# Shaping a minibinder against lysozyme

The target is a lysozyme, an enzyme that breaks down bacterial cell walls. The site addressed here is made mostly of loops, with a helix along one side, and mixes aromatic side chains with charged residues and accessible backbone groups.

The target sequence is: MKRQATRFVVVHCSATPASMDVDAETIRAWHKDKGWSDIGYHLVIKRDGTVQNGRDLMSVGAHVRGHNGDSVGVCLIGGVDDEFTPEDNFTEAQKNALRTVLAGLLARFPGSELRGHRDFPDVHKACPSFDVRAWYFNR

The starting design is a minibinder of 78 residues: QLTKEEILEELKKSGVTEEMMEEVIEILKEKQGFDVVFEEAPKAYRKFAKKLKKKGIKVSKKILLPFITYLINFFQNQ

Backbone model:
Amino acid sequence: MKRQATRFVVVHCSATPASMDVDAETIRAWHKDKGWSDIGYHLVIKRDGTVQNGRDLMSVGAHVRGHNGDSVGVCLIGGVDDEFTPEDNFTEAQKNALRTVLAGLLARFPGSELRGHRDFPDVHKACPSFDVRAWYFNR
Amino acid sequence: QLTKEEILEELKKSGVTEEMMEEVIEILKEKQGFDVVFEEAPKAYRKFAKKLKKKGIKVSKKILLPFITYLINFFQNQ
Repeated sequence: MKRQATRFVVVHCSATPASMDVDAETIRAWHKDKGWSDIGYHLVIKRDGTVQNGRDLMSVGAHVRGHNGDSVGVCLIGGVDDEFTPEDNFTEAQKNALRTVLAGLLARFPGSELRGHRDFPDVHKACPSFDVRAWYFNR
Repeated sequence: QLTKEEILEELKKSGVTEEMMEEVIEILKEKQGFDVVFEEAPKAYRKFAKKLKKKGIKVSKKILLPFITYLINFFQNQ
């Protein structure tokens, strides 16, 4: 199913400790195991900065309730410590790759708005464990 | 990366019962909304780890971390 519009580019984390460098195929298996047809994210950024494809970029995702039909989801691998406390533990390679990915997505979808998952109403928490908008638009 | 089945098997070998695993599941399931599950995971982890220690059950982090991560991702909403 294709999106009718792309209004948001949304950054998530996998909620994994730094010691767990999972990849898109691991997340795809997790999401299929709970009955989803495919991985919910469109892009996954591994701890070494490798960018992997999730579901087709133009398809409806499964990553932010109420906005799956108008957003692209980008997942950074990491975001918690070994006790599952939210932590900005992303590597320099991941942040560099994320900046490039976000610049490309925002250019491809003009008028779209960058958000962290935590920047949506009724989603106040830590995901993706840092302030993506402040980081990206940093002066 | 270990599969769900491999993780569950290693937990059983270490002495973790289905009942103990269901206690963690209930902590996460009791919460509502994706954010709450993500934010409550440390508490769920600590309670589970404390129960394991009290019963003298040792589980390596190589099994324990993927188990908790799987549950977080399973109970998160879209």

All structures and binding effects described here come from computation, and none has been measured.

At the start, the binder's third and fourth helices surround target F84, in a loop that also carries D82 and E83. Helix 4 continues past target M20 to W30, D33 and K34, while helix 3 reaches the target loop around V123. Each trial makes one or more replacements in the working design, the best-ranked sequence up to that point.

## Around the target's F84 loop

What happens when the binder takes F34D, E39H and A41Q in helix 3, with L65I in helix 4? It ranks worse, and the starting design stays. Binder I65 meets target P17, D82 and F84 just as leucine does, Q41 only grazes the target, and D34 and H39 find no lasting partner. The salt bridge from binder K61 to target D82 disappears, which may contribute, but no single replacement can be blamed.

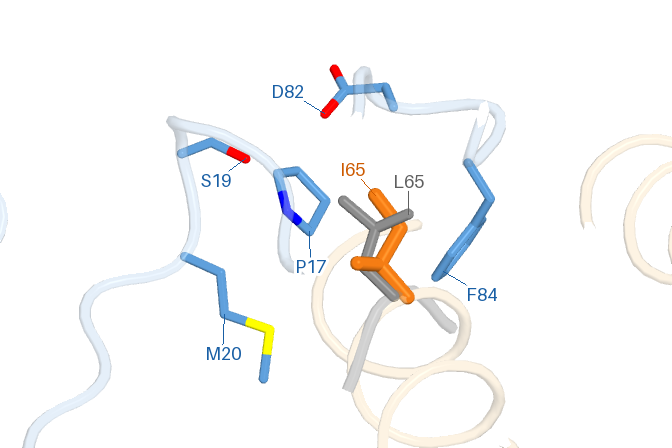
Binder L65I near target P17, D82 and F84, with the old side chain in gray, the new one in orange and target residues in blue. Here and below, any dashes link polar atoms that lie close in one sampled model; the text goes by what most predictions agree on, which may be fewer bonds.

How do F34M and P42L, both in helix 3, fare together? Predicted affinity is far lower, so both are dropped. Binder P42 rests against the ring of target F84, whereas leucine only skims E83, F84 and T85. Binder M34 gains just a faint touch on target R65. A looser fit against F84 is a possible cause.

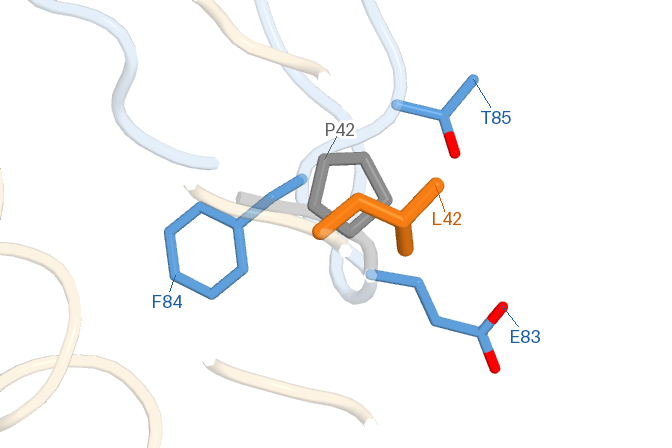
Binder P42L beside target E83, F84 and T85.

What about P42H, paired with Q1S at the binder's N-terminus? The ranking is about the same, and the working design stands. Histidine trades proline's packing for hydrogen bonds to target T85 and the backbone of E83, while serine gives up most of glutamine's contact with target V22 and T26. The polar gains may offset the lost packing.

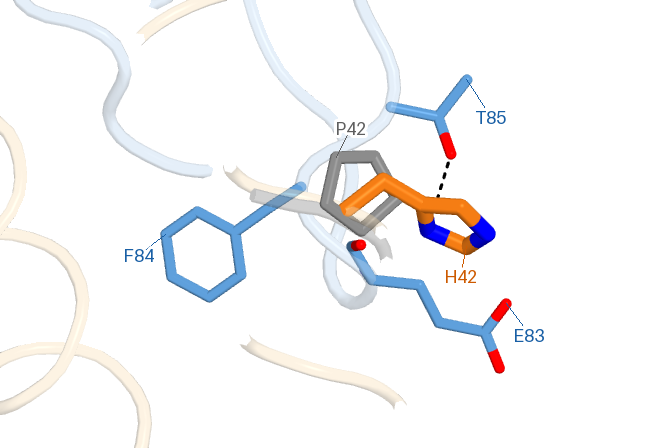
Binder P42H with target E83, F84 and T85.

## The target's W30 helix and V123 loop

What does N73H do on its own, near the end of helix 4? It ranks better and enters the working design. Like asparagine, histidine lies against target W30 and hydrogen-bonds to the S14 backbone, while its own backbone bonds to target K34. It adds packing against target S14 and H31 and a hydrogen bond to H31, and neighboring binder I72 settles onto target A15. The imidazole ring appears to fill more space while preserving the amide's polar role.

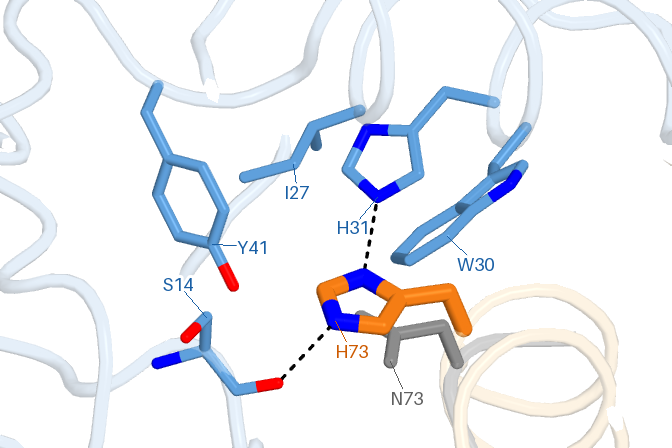
Binder N73H among target S14, W30, H31 and Y41.

Where does D35W, in helix 3, leave the design? It comes out behind in the prediction and is discarded. Binder D35 lies against target R65 at this stage, while tryptophan leans on target V123 and K125. The recently gained packing of binder I72 on target A15 and binder H73 on target H31 is lost, suggesting that the bulky ring disturbs how helix 4 sits.

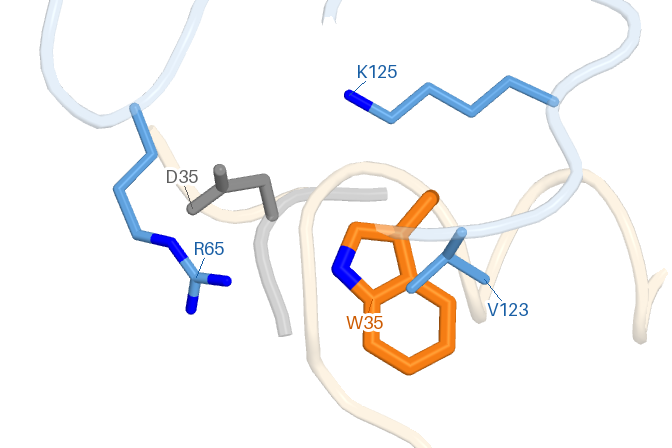
Binder D35W near target R65, V123 and K125, with the old binder laid onto the new pose.

## Along the binder's third and fourth helices

How does helix 4 respond to L65Q and T69A? Predicted affinity is far higher, and both replacements are carried forward. Binder Q65 keeps leucine's packing against target P17 and F84, and its amide hydrogen-bonds to the side chain and backbone of target D82. A polar tip plausibly suits that acidic neighbor better than a hydrocarbon does.

The smaller binder A69 leaves target T16, keeps M20 and W30, and picks up F84. Farther along, binder F74 gains contact with target D33 and a backbone hydrogen bond to K34, and binder Q78 bonds to the backbone of target H63. The helix may be seating more snugly, though the credit cannot be divided between the replacements.

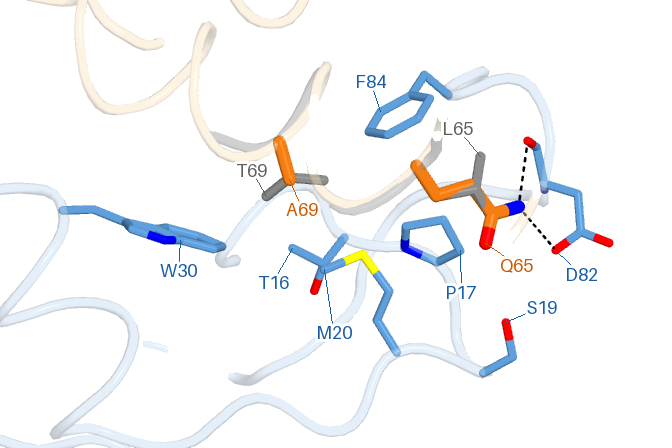
Binder L65Q and T69A with target P17, M20, W30, D82 and F84.

What follows from D35I and P42V in helix 3, together with A69M and F75M in helix 4? This variant ranks far worse and is set aside. It cannot be placed reliably on the target, so its contacts are unknown. In the working design, binder D35 bonds to the backbone of target H124, and binder A69 fits among target M20, W30 and F84. Isoleucine's side chain cannot make that bond and methionine may crowd that space, but either explanation is conjecture.

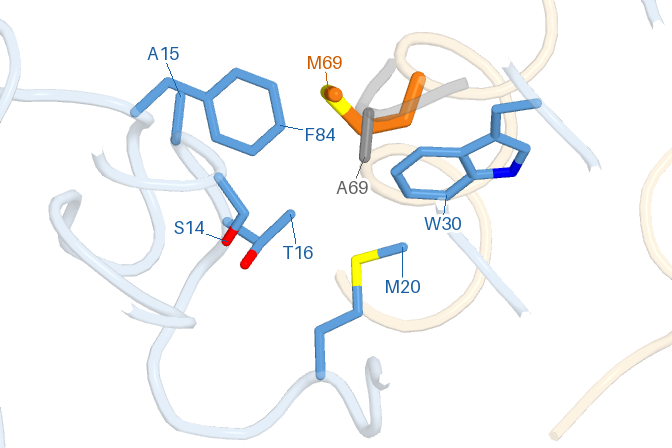
Binder A69M with target T16, M20, W30 and F84.

Does the ranking move with P42Q in helix 3 and Q76I in the binder's tail? It gets worse, and neither is kept. Binder I76 preserves both the backbone hydrogen bond to target K34 and the contact with W36. Binder Q42 exchanges packing on target F84 for a hydrogen bond to T85, and binder Q78 loses its bond to target H63. Histidine makes a similar exchange at position 42 without an overall penalty, so leaving F84 is not a sufficient explanation.

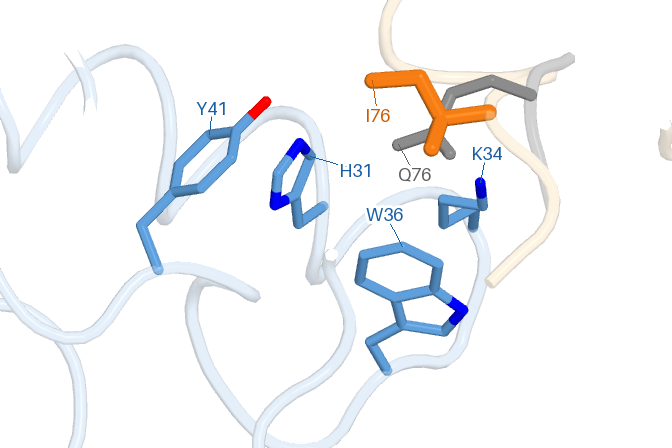
Binder Q76I near target H31, K34, W36 and Y41.

What comes of combining D35Y in helix 3 with K61H in helix 4? The pair falls far behind in the prediction and is dropped. Binder Y35 lies against target W30, away from aspartate's partners V123 and H124, which points to a shifted binding pose. Binder H61 has no stable contact, where lysine brushes target D82. Binder Q65 also loses a hydrogen bond to target D82, binder I72 leaves target A15, and binder Q78 releases target H63.

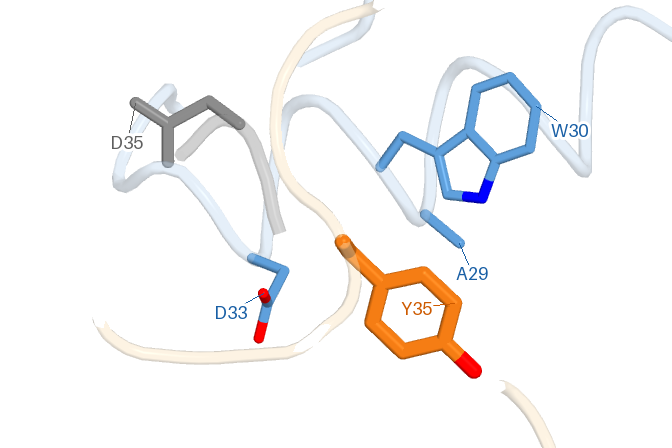
Binder D35Y near target A29, W30 and D33, with the old binder laid onto the new pose.

And H73Y alone, in helix 4? Predicted affinity is far lower, so histidine stays. No dependable arrangement of the complex emerges with tyrosine. Binder H73 fits closely among target S14, W30 and H31, and a longer ring without histidine's nitrogens probably cannot match either the space or the hydrogen-bond geometry.

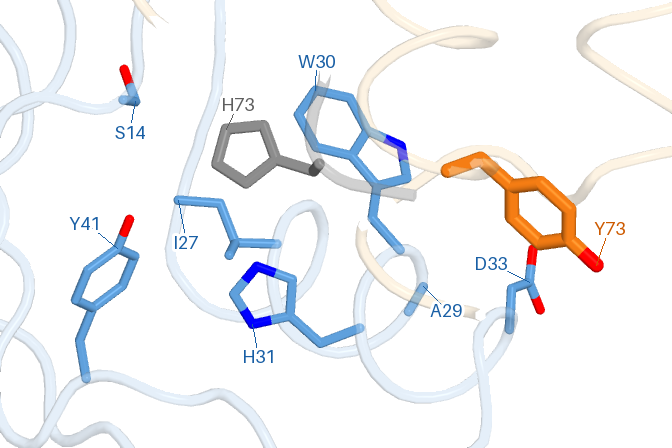
Binder H73Y among target S14, W30, H31 and Y41, with the variant laid onto the earlier design's pose.

## The target's C13 patch and the binder's tail

What is the effect of E26Q in helix 2, F38M in helix 3, P66S in helix 4 and Q76D in the tail? The set comes out ahead in the prediction and becomes the working design. Binder M38 keeps phenylalanine's contacts with target C13, A15, P86, A126 and C127, though not V80, and its flexible chain suits this largely nonpolar patch. Binder Q26 makes no lasting contact, S66 eases away from target M20, and D76 keeps its backbone bond to target K34 while leaving W36.

Elsewhere, binder K4 and Q78 gain packing on target D33 and R65 respectively, while binder F74 and Q78 lose hydrogen bonds to target K34 and H63. These mixed changes do not clearly explain the gain.

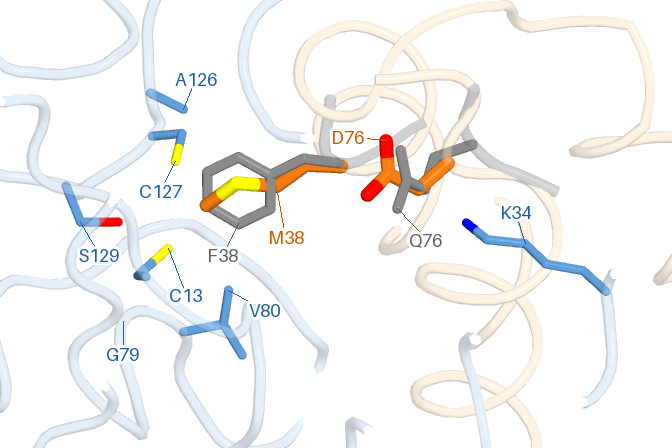
Binder F38M and Q76D with target C13, K34, V80, A126 and C127.

How does the tail take N77D? The prediction is essentially unchanged, and N77 remains. A backbone hydrogen bond to target R65 gives way to a salt bridge with the same arginine. The charges match, but pairing them also means shedding bound water, which may cancel the benefit.

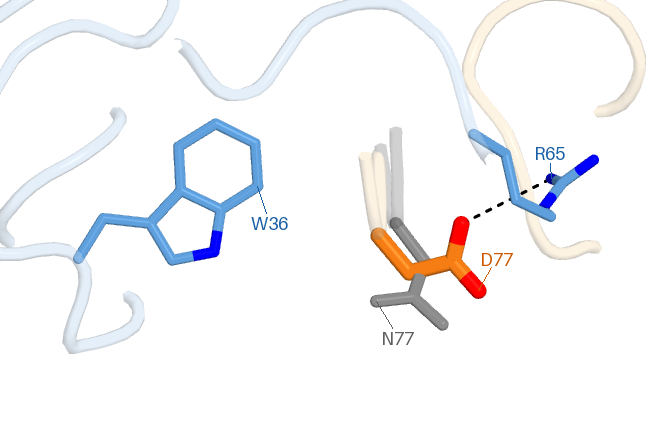
Binder N77D beside target W36 and R65.

## The target's H124 loop and the binder's fourth helix

What if N77D comes with D35Y? The design ranks worse, and the pair is not adopted. The salt bridge to target R65 forms again and binder Q78 gains contacts, but Y35 finds no steady partner in place of target V123 and H124. Nearby, binder F34 leaves target S14 and A15, and binder E39 loses its hydrogen bond to target H124. Since N77D alone is neutral, tyrosine is the likely cause.

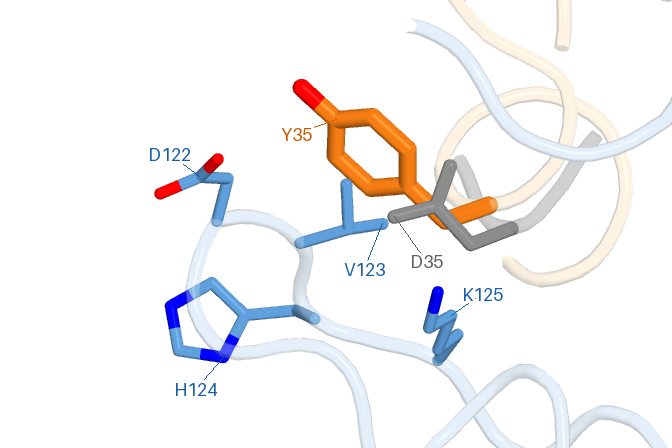
Binder D35Y beside target D122, V123, H124 and K125.

How does D35Y do alongside K61Y in helix 4? It ranks far worse, leaving the working design as it is. The variant's position on the target is too uncertain to read contacts from. The replacements remove the binder aspartate that bonds to the target H124 backbone and the lysine that now forms a salt bridge with target D82. Losing polar anchors on separate loops could account for the drop.

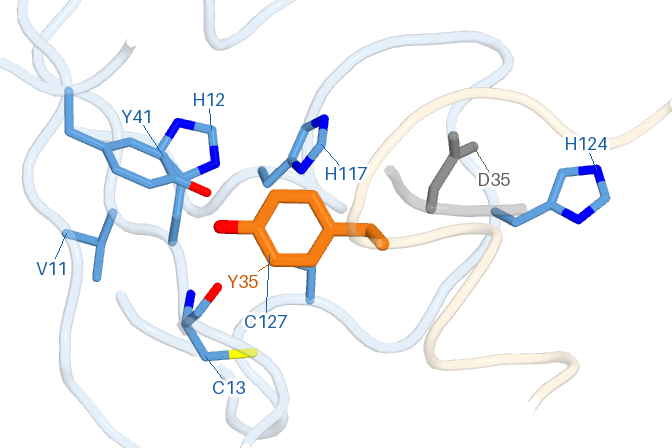
Binder D35Y near target C13, H117, H124 and C127, with the variant laid onto the earlier design's pose.

What do S66H, Y70H and H73E in helix 4 bring, with N77L in the tail? They give far lower predicted affinity, and none is retained. Binder H66 gains packing on target M20, and binder H70 reproduces tyrosine's contacts with target W30 and D33. Binder E73 still hydrogen-bonds to target H31, but loses the S14 backbone bond and the packing on S14 and H31. Binder L77 gives up the bond to target R65. Position 73 is a reasonable suspect, though this trial does not isolate it.

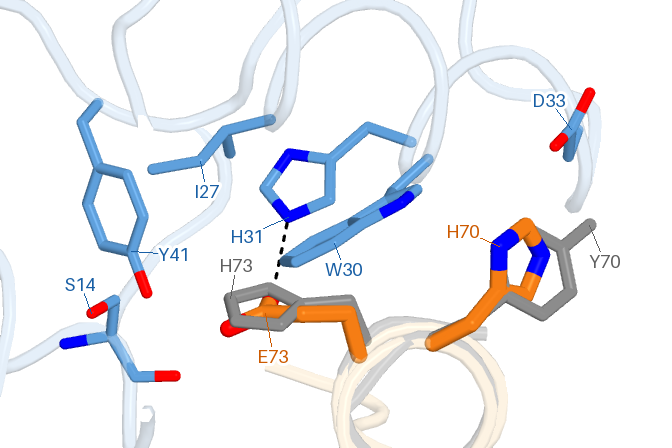
Binder H73E and Y70H with target S14, W30, H31 and D33.

What does D35N do by itself? It comes out about level in the prediction, so D35 stays. Asparagine keeps the packing and backbone hydrogen bond at target H124, leaves V123 and adds a bond to the C127 backbone. Binder E39 gains a bond to the target K125 backbone, while binder F34 leaves target S14. In this setting, compact size and hydrogen bonding seem to matter more than charge.

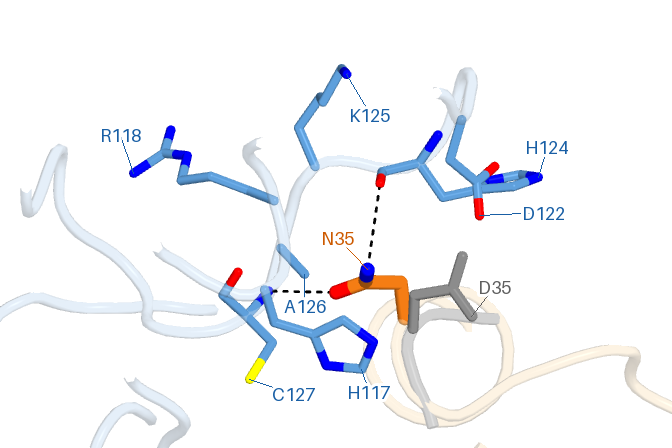
Binder D35N among target H117, H124, K125 and C127.

Where do K4H in helix 1, E39H in helix 3, and H73A and F74P in helix 4 land? They land far behind in the prediction and are discarded. Binder A73 keeps only the contact with target W30, and the new histidines scarcely reach target D33 and H124. Binder P74 moves from target K34 to S14, with backbone bonds to H31 and Y41. Proline may distort the end of the helix, and the new contacts apparently fail to make up for those lost.

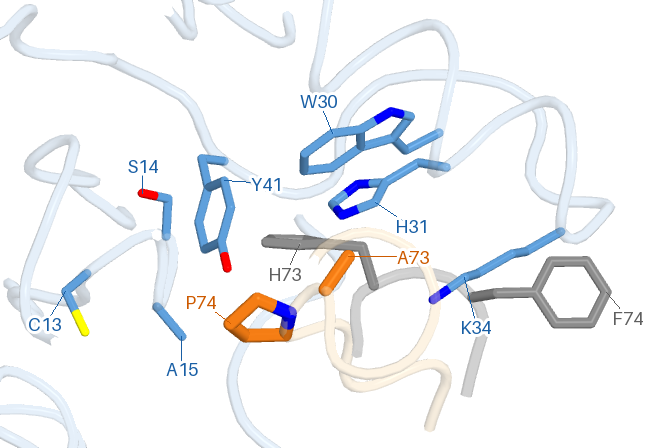
Binder H73A and F74P with target S14, W30, H31, K34 and Y41.

How does I72T in helix 4 compare? Predicted affinity is about the same, and I72 is kept. Isoleucine spans target A15 and F84, whereas the smaller, more polar threonine holds neither. Binder D35 also loses its bond to the target H124 backbone, and binder K4 and F34 shed some packing. The contacts do not explain why this costs so little.

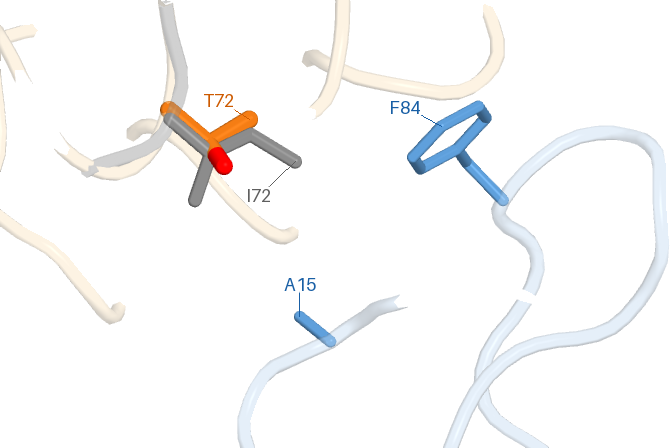
Binder I72T beside target A15 and F84.

What happens when D35N and I72T are made together? The combination ranks far worse and is rejected. It yields no trustworthy model of the complex, although each replacement is neutral alone. Perhaps the interface can absorb a change at target H124 or a loss of packing on target A15 and F84, but not both at once.

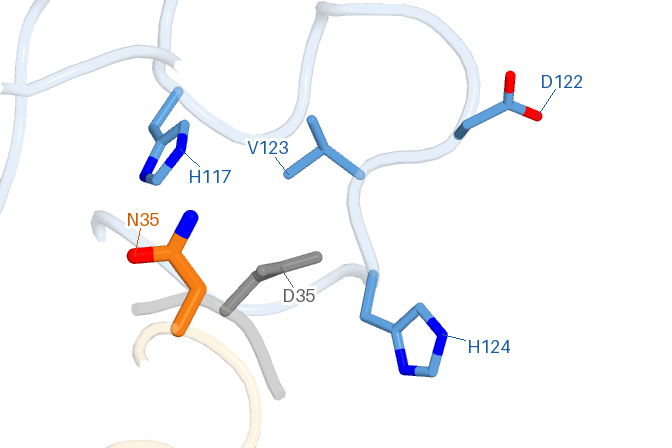
Binder D35N near target H117, D122, V123 and H124, with the variant laid onto the earlier design's pose.

## The whole interface

The best design overall carries E26Q, F38M, L65Q, P66S, T69A, N73H and Q76D. It ranks far better than the start, and its interface is predicted with confidence.

Its sequence is: QLTKEEILEELKKSGVTEEMMEEVIQILKEKQGFDVVMEEAPKAYRKFAKKLKKKGIKVSKKILQSFIAYLIHFFDNQ

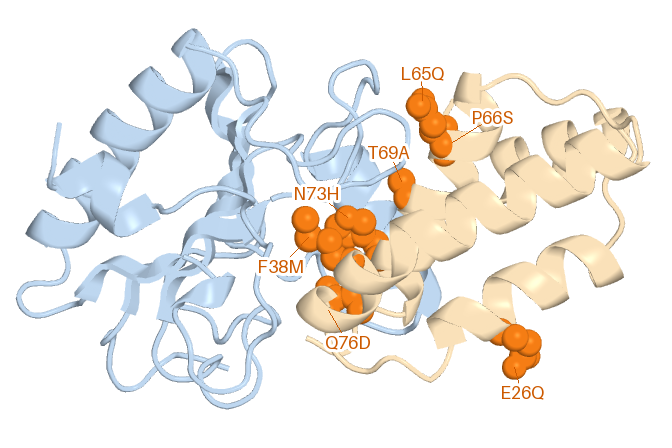
The final complex, with the target in pale blue, the binder in pale orange and side chains that differ from the start as orange spheres.

The predictions favor a binder whose fourth helix combines close packing with well-placed hydrogen bonds. The clearest preference is histidine at position 73, facing target S14, W30 and H31. Asparagine ranks lower there, and tyrosine far lower, as do the combinations containing glutamate or alanine. Glutamine at 65, bonding to target D82, and a small alanine at 69 are favored as a pair.

Around target F84, the favored design keeps a largely nonpolar cradle of binder A41, P42, Y45, I68, A69 and I72, with binder K61 pairing with target D82 at its edge. Hydrophobic binder F34 and M38 cover the patch around target C13 and C127. Binder position 35 does best with a short, polar side chain that bonds to the target H124 backbone, with binder E39 alongside. The tail holds target K34 and R65 largely through its backbone, and adding a salt bridge there brings no predicted gain.

The predictions argue against bulky or hydrophobic side chains at position 35, against giving up histidine at 73, and against assuming that replacements tolerated separately will be tolerated together.